# Mutations in an antibody Fv directed at a bacterial pathogenicity locus protein

Target, the bacterial protein "Pathogenicity locus" (possibly a single domain): MIRQKEVVKDFQRIPGVGKSIAQDLWDMGFRSVSELENGNPDALYQGLCDLKGCQVDRCMLYVFRCAVYFASESSPDPELLKWWNWKD

Starting Fv: VH: QVQLQQSGPRLVRPSQTLSLTCAISGDSDSTYFAIWSWIRQSPSRGLEWLGRTFLRSKGKDDYAVSVKSRITVNPDTSRNQFTLQLNSVTPEDTALYYCARRSFTVFIPDGGFDYWGQGTLVTVSS VL: QSALTQPASVSGSPGQSITISCTGTSSEIGDYKFISWYQQHPDKAPKVLLYEVSKRPSGVSSRFSGSKSGNTASLTISGLQAEDQADYHCSSRARTGRYVFGGGTKLTVL

The predicted pose of the binder on its target:
């Protein structure tokens, strides 16, 4: 709890992640952006669906694809920081 | 290593409330949230998922449709445990009750129920 | 919740392969990847054998394999051993996180 505000604010550096989704990442057990490194965007999406008890908008899968890229890439391509470019 | 230890009465009379507790130890994985469930087993119906809660997060509780009107699963974060309350029981609720953890990782969206309690055989009869 | 359909029992001899089926709807099996299998010895809690149709947790023998075709998931145990004698349960989850299990299959090793 003591660091929760700092961590939630830091999550908001992820493109497409506002205060609400940042709080959801905290509630899913994440404590740093680096924990998303090389993760599975489908696992993040399913975790959010579980947290909410419903199937969330598919755009969140695209946001999570972008989030994993953001967390994994030291020199990111600016076009790949646009979450909408991760739709299939 | 996660361990789940169950406690609660083994005989309950019809119309009363069945209450069971699942105490968790060895849970040191703070990287991932876990979903804590109650599952029961009877010879006639096999394994039956009843409901789930989140212990350390604000996830939404959910329950099987068949028991939704009678069930509550409650987290107790301070004691690192969660409980099952099943109201208005009938002999049809006689079963071996398990608590179980479903784990989630940043790599695996659903790894199944990877840790189970020892089971509590609850008999509902007069 | 609807139960998934499994055969009540199967049998095999040591060294043989056996397959246990698990049939449901398209929304339970056919269109969905979150299908798990559990092994349960007498007086013991179930133990996860496979998740996501065919993936094995660490420590589970490669003799256990899984597949899916249409609305049927299958668990195959190759090189059957005496300790494989147990009950086997399949499960599926809805996108909402609710689970349904099969009725269970008792495997006898002769």
């Amino acid at each position: 709890m003591i660091r929760q505000k700092e961590v939630v604010k830091d999550f908001q550096r992820i493109p497409g992640v506002g205060k609400s989704i940042a709080q959801d990442l905290w509630d899913m057990g994440f404590r740093s952006v680096s924990e998303l490194e090389n993760g599975n965007p489908d696992a993040l999406y399913q975790g959010l669906c579980d947290l909410k008890g419903c199937q969330v908008d598919r755009c969140m899968l695209y946001v999570f694809r972008c989030a994993v890229y953001f967390a994994s890439e030291s020199s990111p391509d600016p076009e790949l920081l646009k979450w909408w470019n991760w739709k299939d | 290593q996660v361990q789940l230890q169950q406690s609660g009465p083994r005989l309950v009379r019809p119309s009363q409330t069945l209450s069971l507790t699942c105490a968790i130890s060895g849970d040191s994985d703070s990287t991932y949230f876990a979903i804590w469930s109650w599952i029961r087993q009877s010879p006639s119906r096999g394994l039956e998922w009843l409901g789930r809660t989140f212990l350390r997060s604000k996830g939404k509780d959910d329950y099987a449709v068949s028991v939704k009107s009678r069930i509550t699963v409650n987290p107790d974060t301070s004691r690192n445990q969660f409980t099952l309350q099943l109201n208005s029981v009938t002999p049809e609720d006689t079963a071996l009750y398990y608590c179980a953890r479903r784990s989630f990782t940043v790599f695996i969206p659903d790894g199944g129920f990877d840790y189970w309690g020892q089971g509590t055989l609850v008999t509902v009869s007069s | 919740q609807s139960a998934l359909t499994q055969p009540a029992s199967v049998s095999g001899s040591p060294g043989q392969s056996i397959t246990i089926s698990c049939t449901g709807t398209s929304s339970e099996i056919g269109d969905y990847k979150f299908i798990s299998w559990y092994q349960q010895h007498p007086d013991k809690a179930p133990k996860v054998l496979l998740y996501e149709v065919s993936k094995r947790p660490s420590g589970v023998s490669s003799r256990f394999s899984g597949s899916k075709s249409g609305n049927t998931a299958s668990l195959t145990i190759s090189g059957l051993q005496a300790e494989d004698q147990a009950d086997y349960h399949c499960s599926s989850r809805a996108r909402t996180g609710r689970y349904v299990f099969g009725g269970g299959t008792k495997l006898t090793v002769l």

Numbering is sequential along each chain; HC and LC mark antibody heavy- and light-chain residues, and unprefixed residues are the target's. All structures and binding effects described here are computational predictions, not measurements.

## HC Phe107Tyr and HC Pro109Glu

This variant ranks far lower than the starting Fv, which remains the reference (the best design so far). Originally, HC Phe107 rests on Gly39 and HC Pro109 on Ala43 and Gln46. Losing proline may loosen CDR-H3, but the variant has no reliable pose, and the two effects cannot be separated.

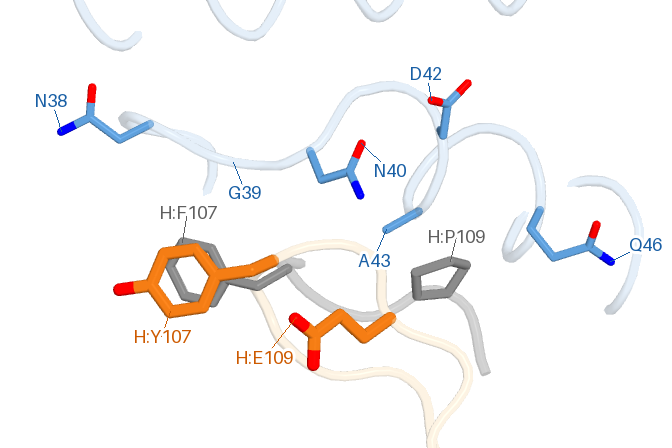
HC Phe107Tyr and HC Pro109Glu overlaid on the reference pose near Gly39, Ala43 and Gln46, with old side chains gray, new ones orange and target residues blue. In every panel, a dashed line is a polar contact in that particular model; the discussion ignores those that don't recur across predictions.

## HC Arg52Pro and LC Thr96Tyr

Together these mutations rank far lower. In the reference, HC Arg52 hydrogen-bonds to the Asp50 backbone, while LC Thr96 grazes Gly53. The new arrangement is uncertain, but proline cannot donate that bond and may distort CDR-H2.

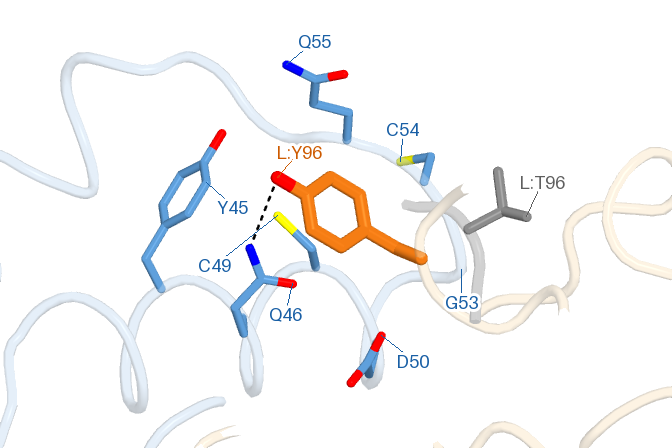
LC Thr96Tyr with Cys49, Asp50 and Gly53.

## HC Phe104Leu and HC Val106Phe

The double mutant ranks much lower. HC Phe104 normally covers Met28, Phe30, Ala43 and Gly47, and HC Val106 fits against Phe30, Gly39 and Leu44. Redistributing bulk may spoil the fit to this largely nonpolar patch, although no dependable pose confirms it.

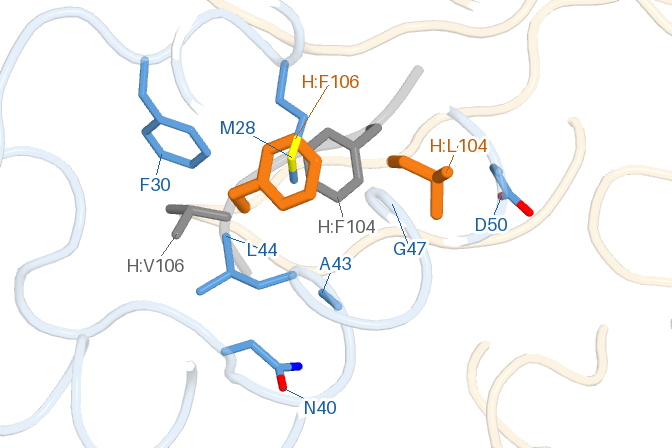
HC Phe104Leu and HC Val106Phe with Met28, Phe30, Ala43 and Leu44.

## HC Phe33Leu and HC Ser57Asn

This pair ranks higher and becomes the reference. HC Leu33 lies against Gly47, whereas the phenylalanine lay on Met28. HC Asn57 hydrogen-bonds to the Met28 backbone, replacing the serine's bond to the Asp27 backbone.

The unchanged HC Tyr32 now packs against Met28 and Phe30 and bonds to the Ala43 backbone. The smaller leucine may make room for this neighboring ring, but neither mutation is tested alone.

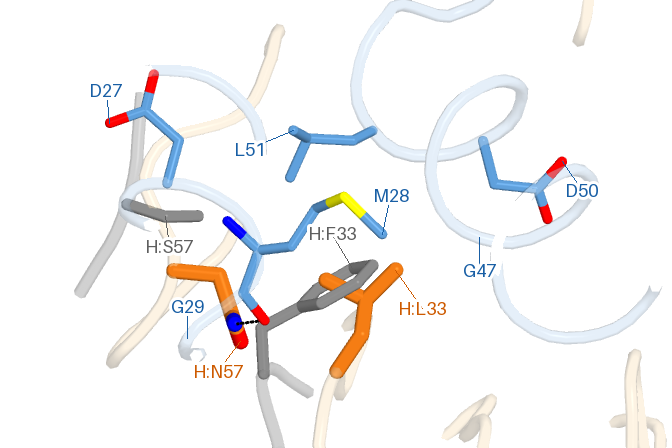
HC Phe33Leu and HC Ser57Asn with Asp27, Met28 and Gly47.

## HC Lys58Val and LC Tyr99Arg

With these mutations, the Fv ranks far lower. HC Val58 touches Asp27 and Leu51 but lacks the lysine's main-chain hydrogen bond with Asp27, and LC Arg99 loses the tyrosine's marginal contact with Asp50. The HC Asn57 bond to Met28 also disappears, and HC Arg56 approaches Arg31. Lost hydrogen bonds and charge repulsion plausibly outweigh the added packing.

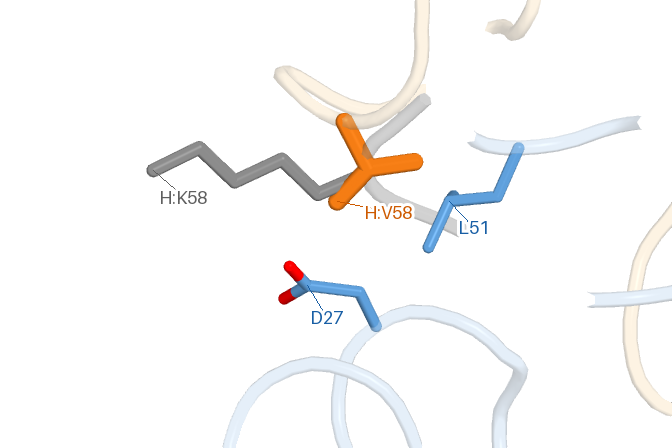
HC Lys58Val with Asp27 and Leu51.

## HC Tyr32Val and LC Tyr32Lys

The ranking is about the same, so the reference stays. HC Val32 meets Gly29 and Phe30, giving up Met28, Leu44 and the bond to Ala43. LC Lys32 loses a faint contact with Gln46. Meanwhile, HC Phe104 trades Gln46 and Asp50 for Ala43. The contacts do not explain why these losses are tolerated.

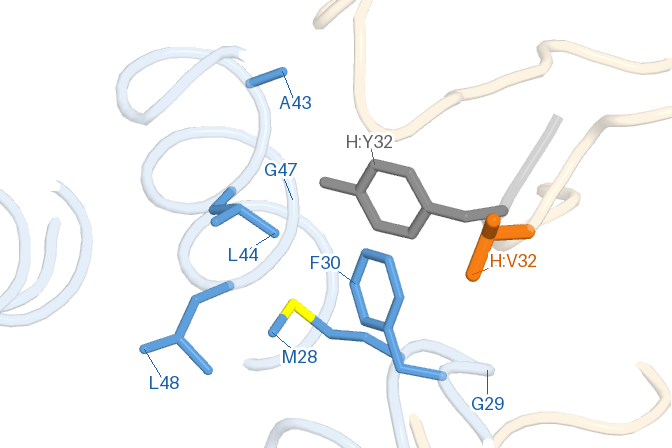
HC Tyr32Val with Met28, Gly29, Phe30 and Ala43.

## HC Arg52Asn and HC Lys58Arg

This combination ranks far lower. The original residues hydrogen-bond to the target backbone, HC Arg52 at Asp50 and HC Lys58 at Asp27. Asparagine may be too short to replace arginine, but the variant cannot be placed with confidence and either mutation could be responsible.

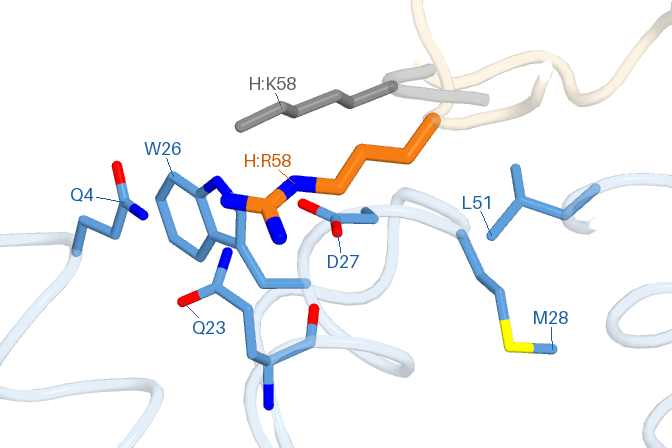
HC Lys58Arg overlaid on the reference pose near Trp26, Asp27 and Met28.

## HC Gly59Arg and HC Thr105Val

A much lower rank follows these mutations. HC Gly59 only brushes Leu51, as HC Thr105 does Ala43, and the variant's pose is unresolved, so contacts explain little. The glycine sits between two residues that bond to the target backbone, where a large side chain might disturb the loop.

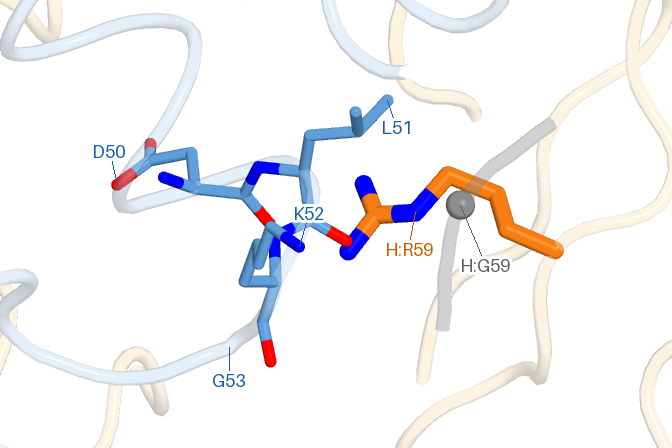
HC Gly59Arg overlaid on the reference pose near Leu51 and Lys52.

## LC Gly97Phe

LC Gly97Phe ranks higher and is carried forward. Glycine makes no persistent contact, whereas the phenylalanine spreads over Cys49, Asp50, Gly53, Cys54 and Gln55, where a target helix ends in a loop. The gain belongs to this mutation alone, probably because the broad ring buries surface that CDR-L3 had left largely unused.

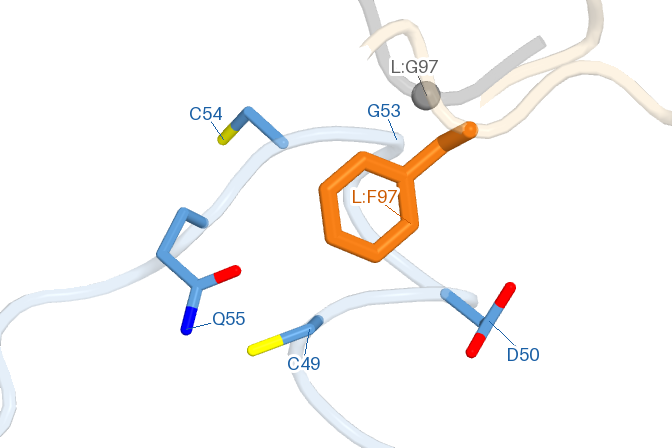
LC Gly97Phe with Cys49, Asp50, Gly53, Cys54 and Gln55.

## HC Phe104Tyr and HC Ile108Thr

The variant ranks higher, and both mutations enter the reference. HC Tyr104 keeps the ring's packing against Gln46, Gly47 and Asp50 and adds a hydrogen bond to Asp50. HC Thr108, like the isoleucine, scarcely reaches Ala43.

Elsewhere, HC Arg52 gains a salt bridge with Asp50, HC Phe107 reaches Asn38, and HC Val106 leaves Gly39. Better polar pairing around Asp50 is a plausible explanation, though the threonine may also contribute.

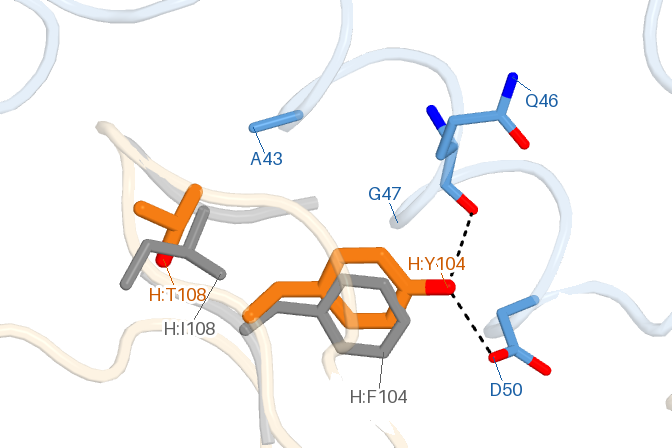
HC Phe104Tyr and HC Ile108Thr with Ala43, Gln46, Gly47 and Asp50.

## HC Ile35Asp

On its own, HC Ile35Asp ranks far lower. The isoleucine sits against Asp50, so aspartate would bring a second negative charge beside a carboxylate already held by antibody arginines. Repulsion is a likely cause, although the variant yields no trustworthy pose.

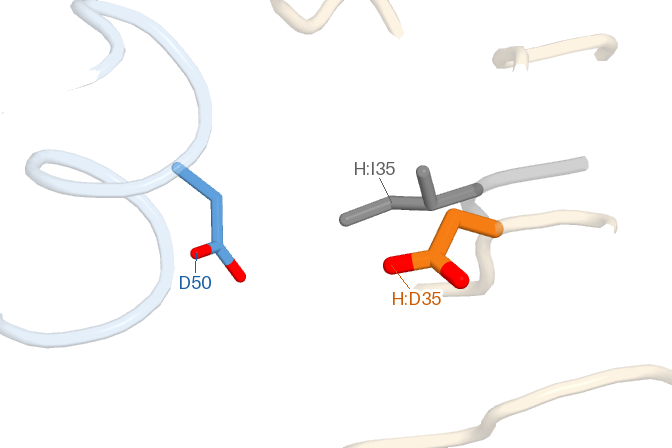
HC Ile35Asp with Asp50.

## HC Tyr32Phe

HC Tyr32Phe ranks about level with the reference and is not retained. The ring still contacts Met28, Phe30 and Leu44, but the bond to Ala43 goes with the hydroxyl. That bond appears dispensable, or is offset by a new one from HC Asn57 to the Asp27 backbone.

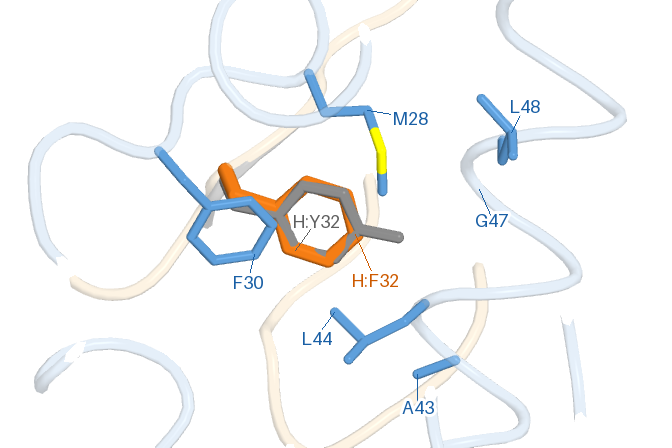
HC Tyr32Phe with Met28, Phe30, Ala43 and Leu44.

## HC Tyr104Ser and LC Phe97Ile

Replacing both rings gives a far lower rank. HC Ser104 holds none of the tyrosine's contacts, while LC Ile97 keeps all the phenylalanine's partners except Gly53. The HC Arg52 salt bridge with Asp50 is also lost. This pattern suggests that the short serine is the costlier change, without isolating it.

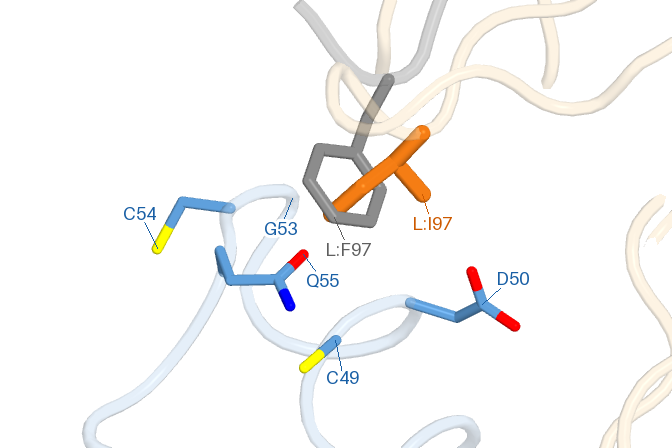
LC Phe97Ile with Cys49, Asp50, Gly53, Cys54 and Gln55.

## HC Leu33Ile and HC Gly59Asp

This variant ranks much lower. In the reference, HC Leu33 nestles against Gly47 and Leu51, with HC Gly59 just reaching Leu51. No reliable pose emerges. The β-branched isoleucine may fit the helix poorly, or CDR-H2 may need glycine's conformational freedom.

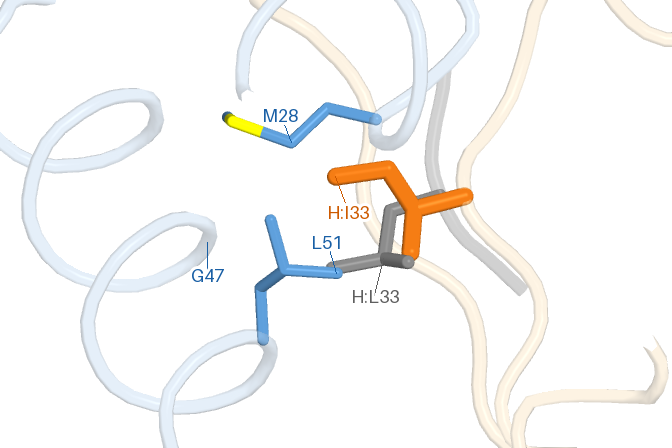
HC Leu33Ile with Met28, Gly47 and Leu51.

## HC Lys60Arg and LC Lys33His

The Fv carrying both ranks far lower. HC Lys60 bonds main chain to main chain with Leu51 and leans on Lys52. In the variant the pose shifts: HC Arg60 merely grazes Glu79, LC His33 loses the lysine's slight contacts with Asp42 and Gln46, and HC Pro109 leaves Ala43. Which mutation drives the movement is unclear.

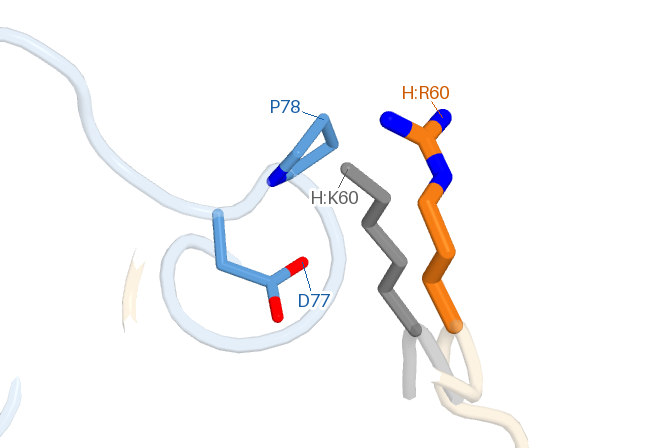
HC Lys60Arg near Asp77 and Pro78, with the reference antibody overlaid on the variant's pose.

## HC Phe107Leu

HC Phe107Leu leaves the rank essentially unchanged and is not adopted. Leucine loses the ring's packing against Asn38 and Gly39 but preserves the backbone hydrogen bond to Asn40, suggesting that the ring contributes little.

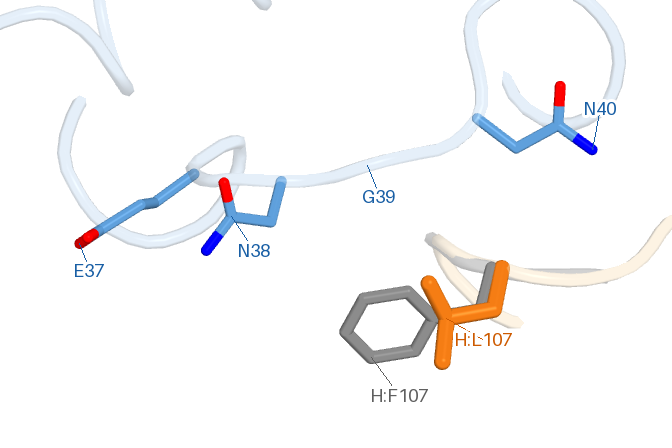
HC Phe107Leu with Asn38, Gly39 and Asn40.

## Final design and target preferences

The best design combines HC Phe33Leu, HC Ser57Asn, HC Phe104Tyr, HC Ile108Thr and LC Gly97Phe. It ranks far higher than the starting Fv, and its interface is predicted with confidence.

Final Fv: VH: QVQLQQSGPRLVRPSQTLSLTCAISGDSDSTYLAIWSWIRQSPSRGLEWLGRTFLRNKGKDDYAVSVKSRITVNPDTSRNQFTLQLNSVTPEDTALYYCARRSYTVFTPDGGFDYWGQGTLVTVSS VL: QSALTQPASVSGSPGQSITISCTGTSSEIGDYKFISWYQQHPDKAPKVLLYEVSKRPSGVSSRFSGSKSGNTASLTISGLQAEDQADYHCSSRARTFRYVFGGGTKLTVL

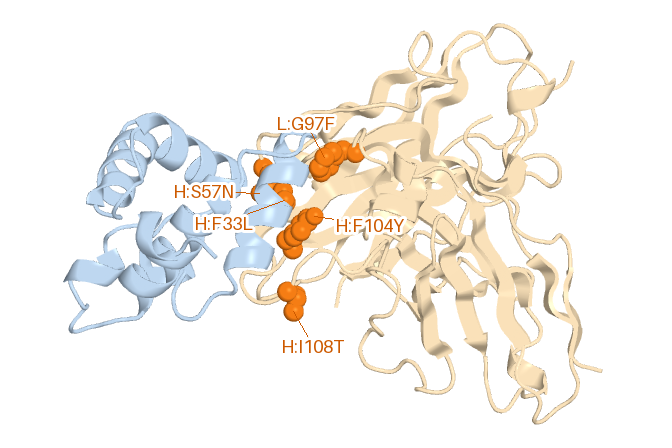
The final complex, with the target pale blue, the antibody pale orange and side chains that differ from the start as orange spheres.

The predictions favor a binder that surrounds Asp50, with arginines at HC 52, HC 102 and LC 93, a hydrogen-bonding ring at HC 104 and a nonpolar side chain at HC 35. They also favor a large hydrophobic residue at LC 97, against Cys49 and the Gly53–Gln55 loop, and the pairing of HC Leu33 with HC Asn57. Backbone hydrogen bonds from HC 58, HC 60, HC 106 and HC 107 appear to hold the loops at Asp27, Leu51 and Asn40. HC 32 and HC 107 tolerate some smaller hydrophobic side chains.

The clearest change to avoid is an acid at HC 35. Variants that shrink HC 104 or replace HC Arg52, HC Lys58, HC Gly59, HC Lys60, HC Val106 or HC Pro109 are also disfavored, although each of those changes is seen only alongside another mutation.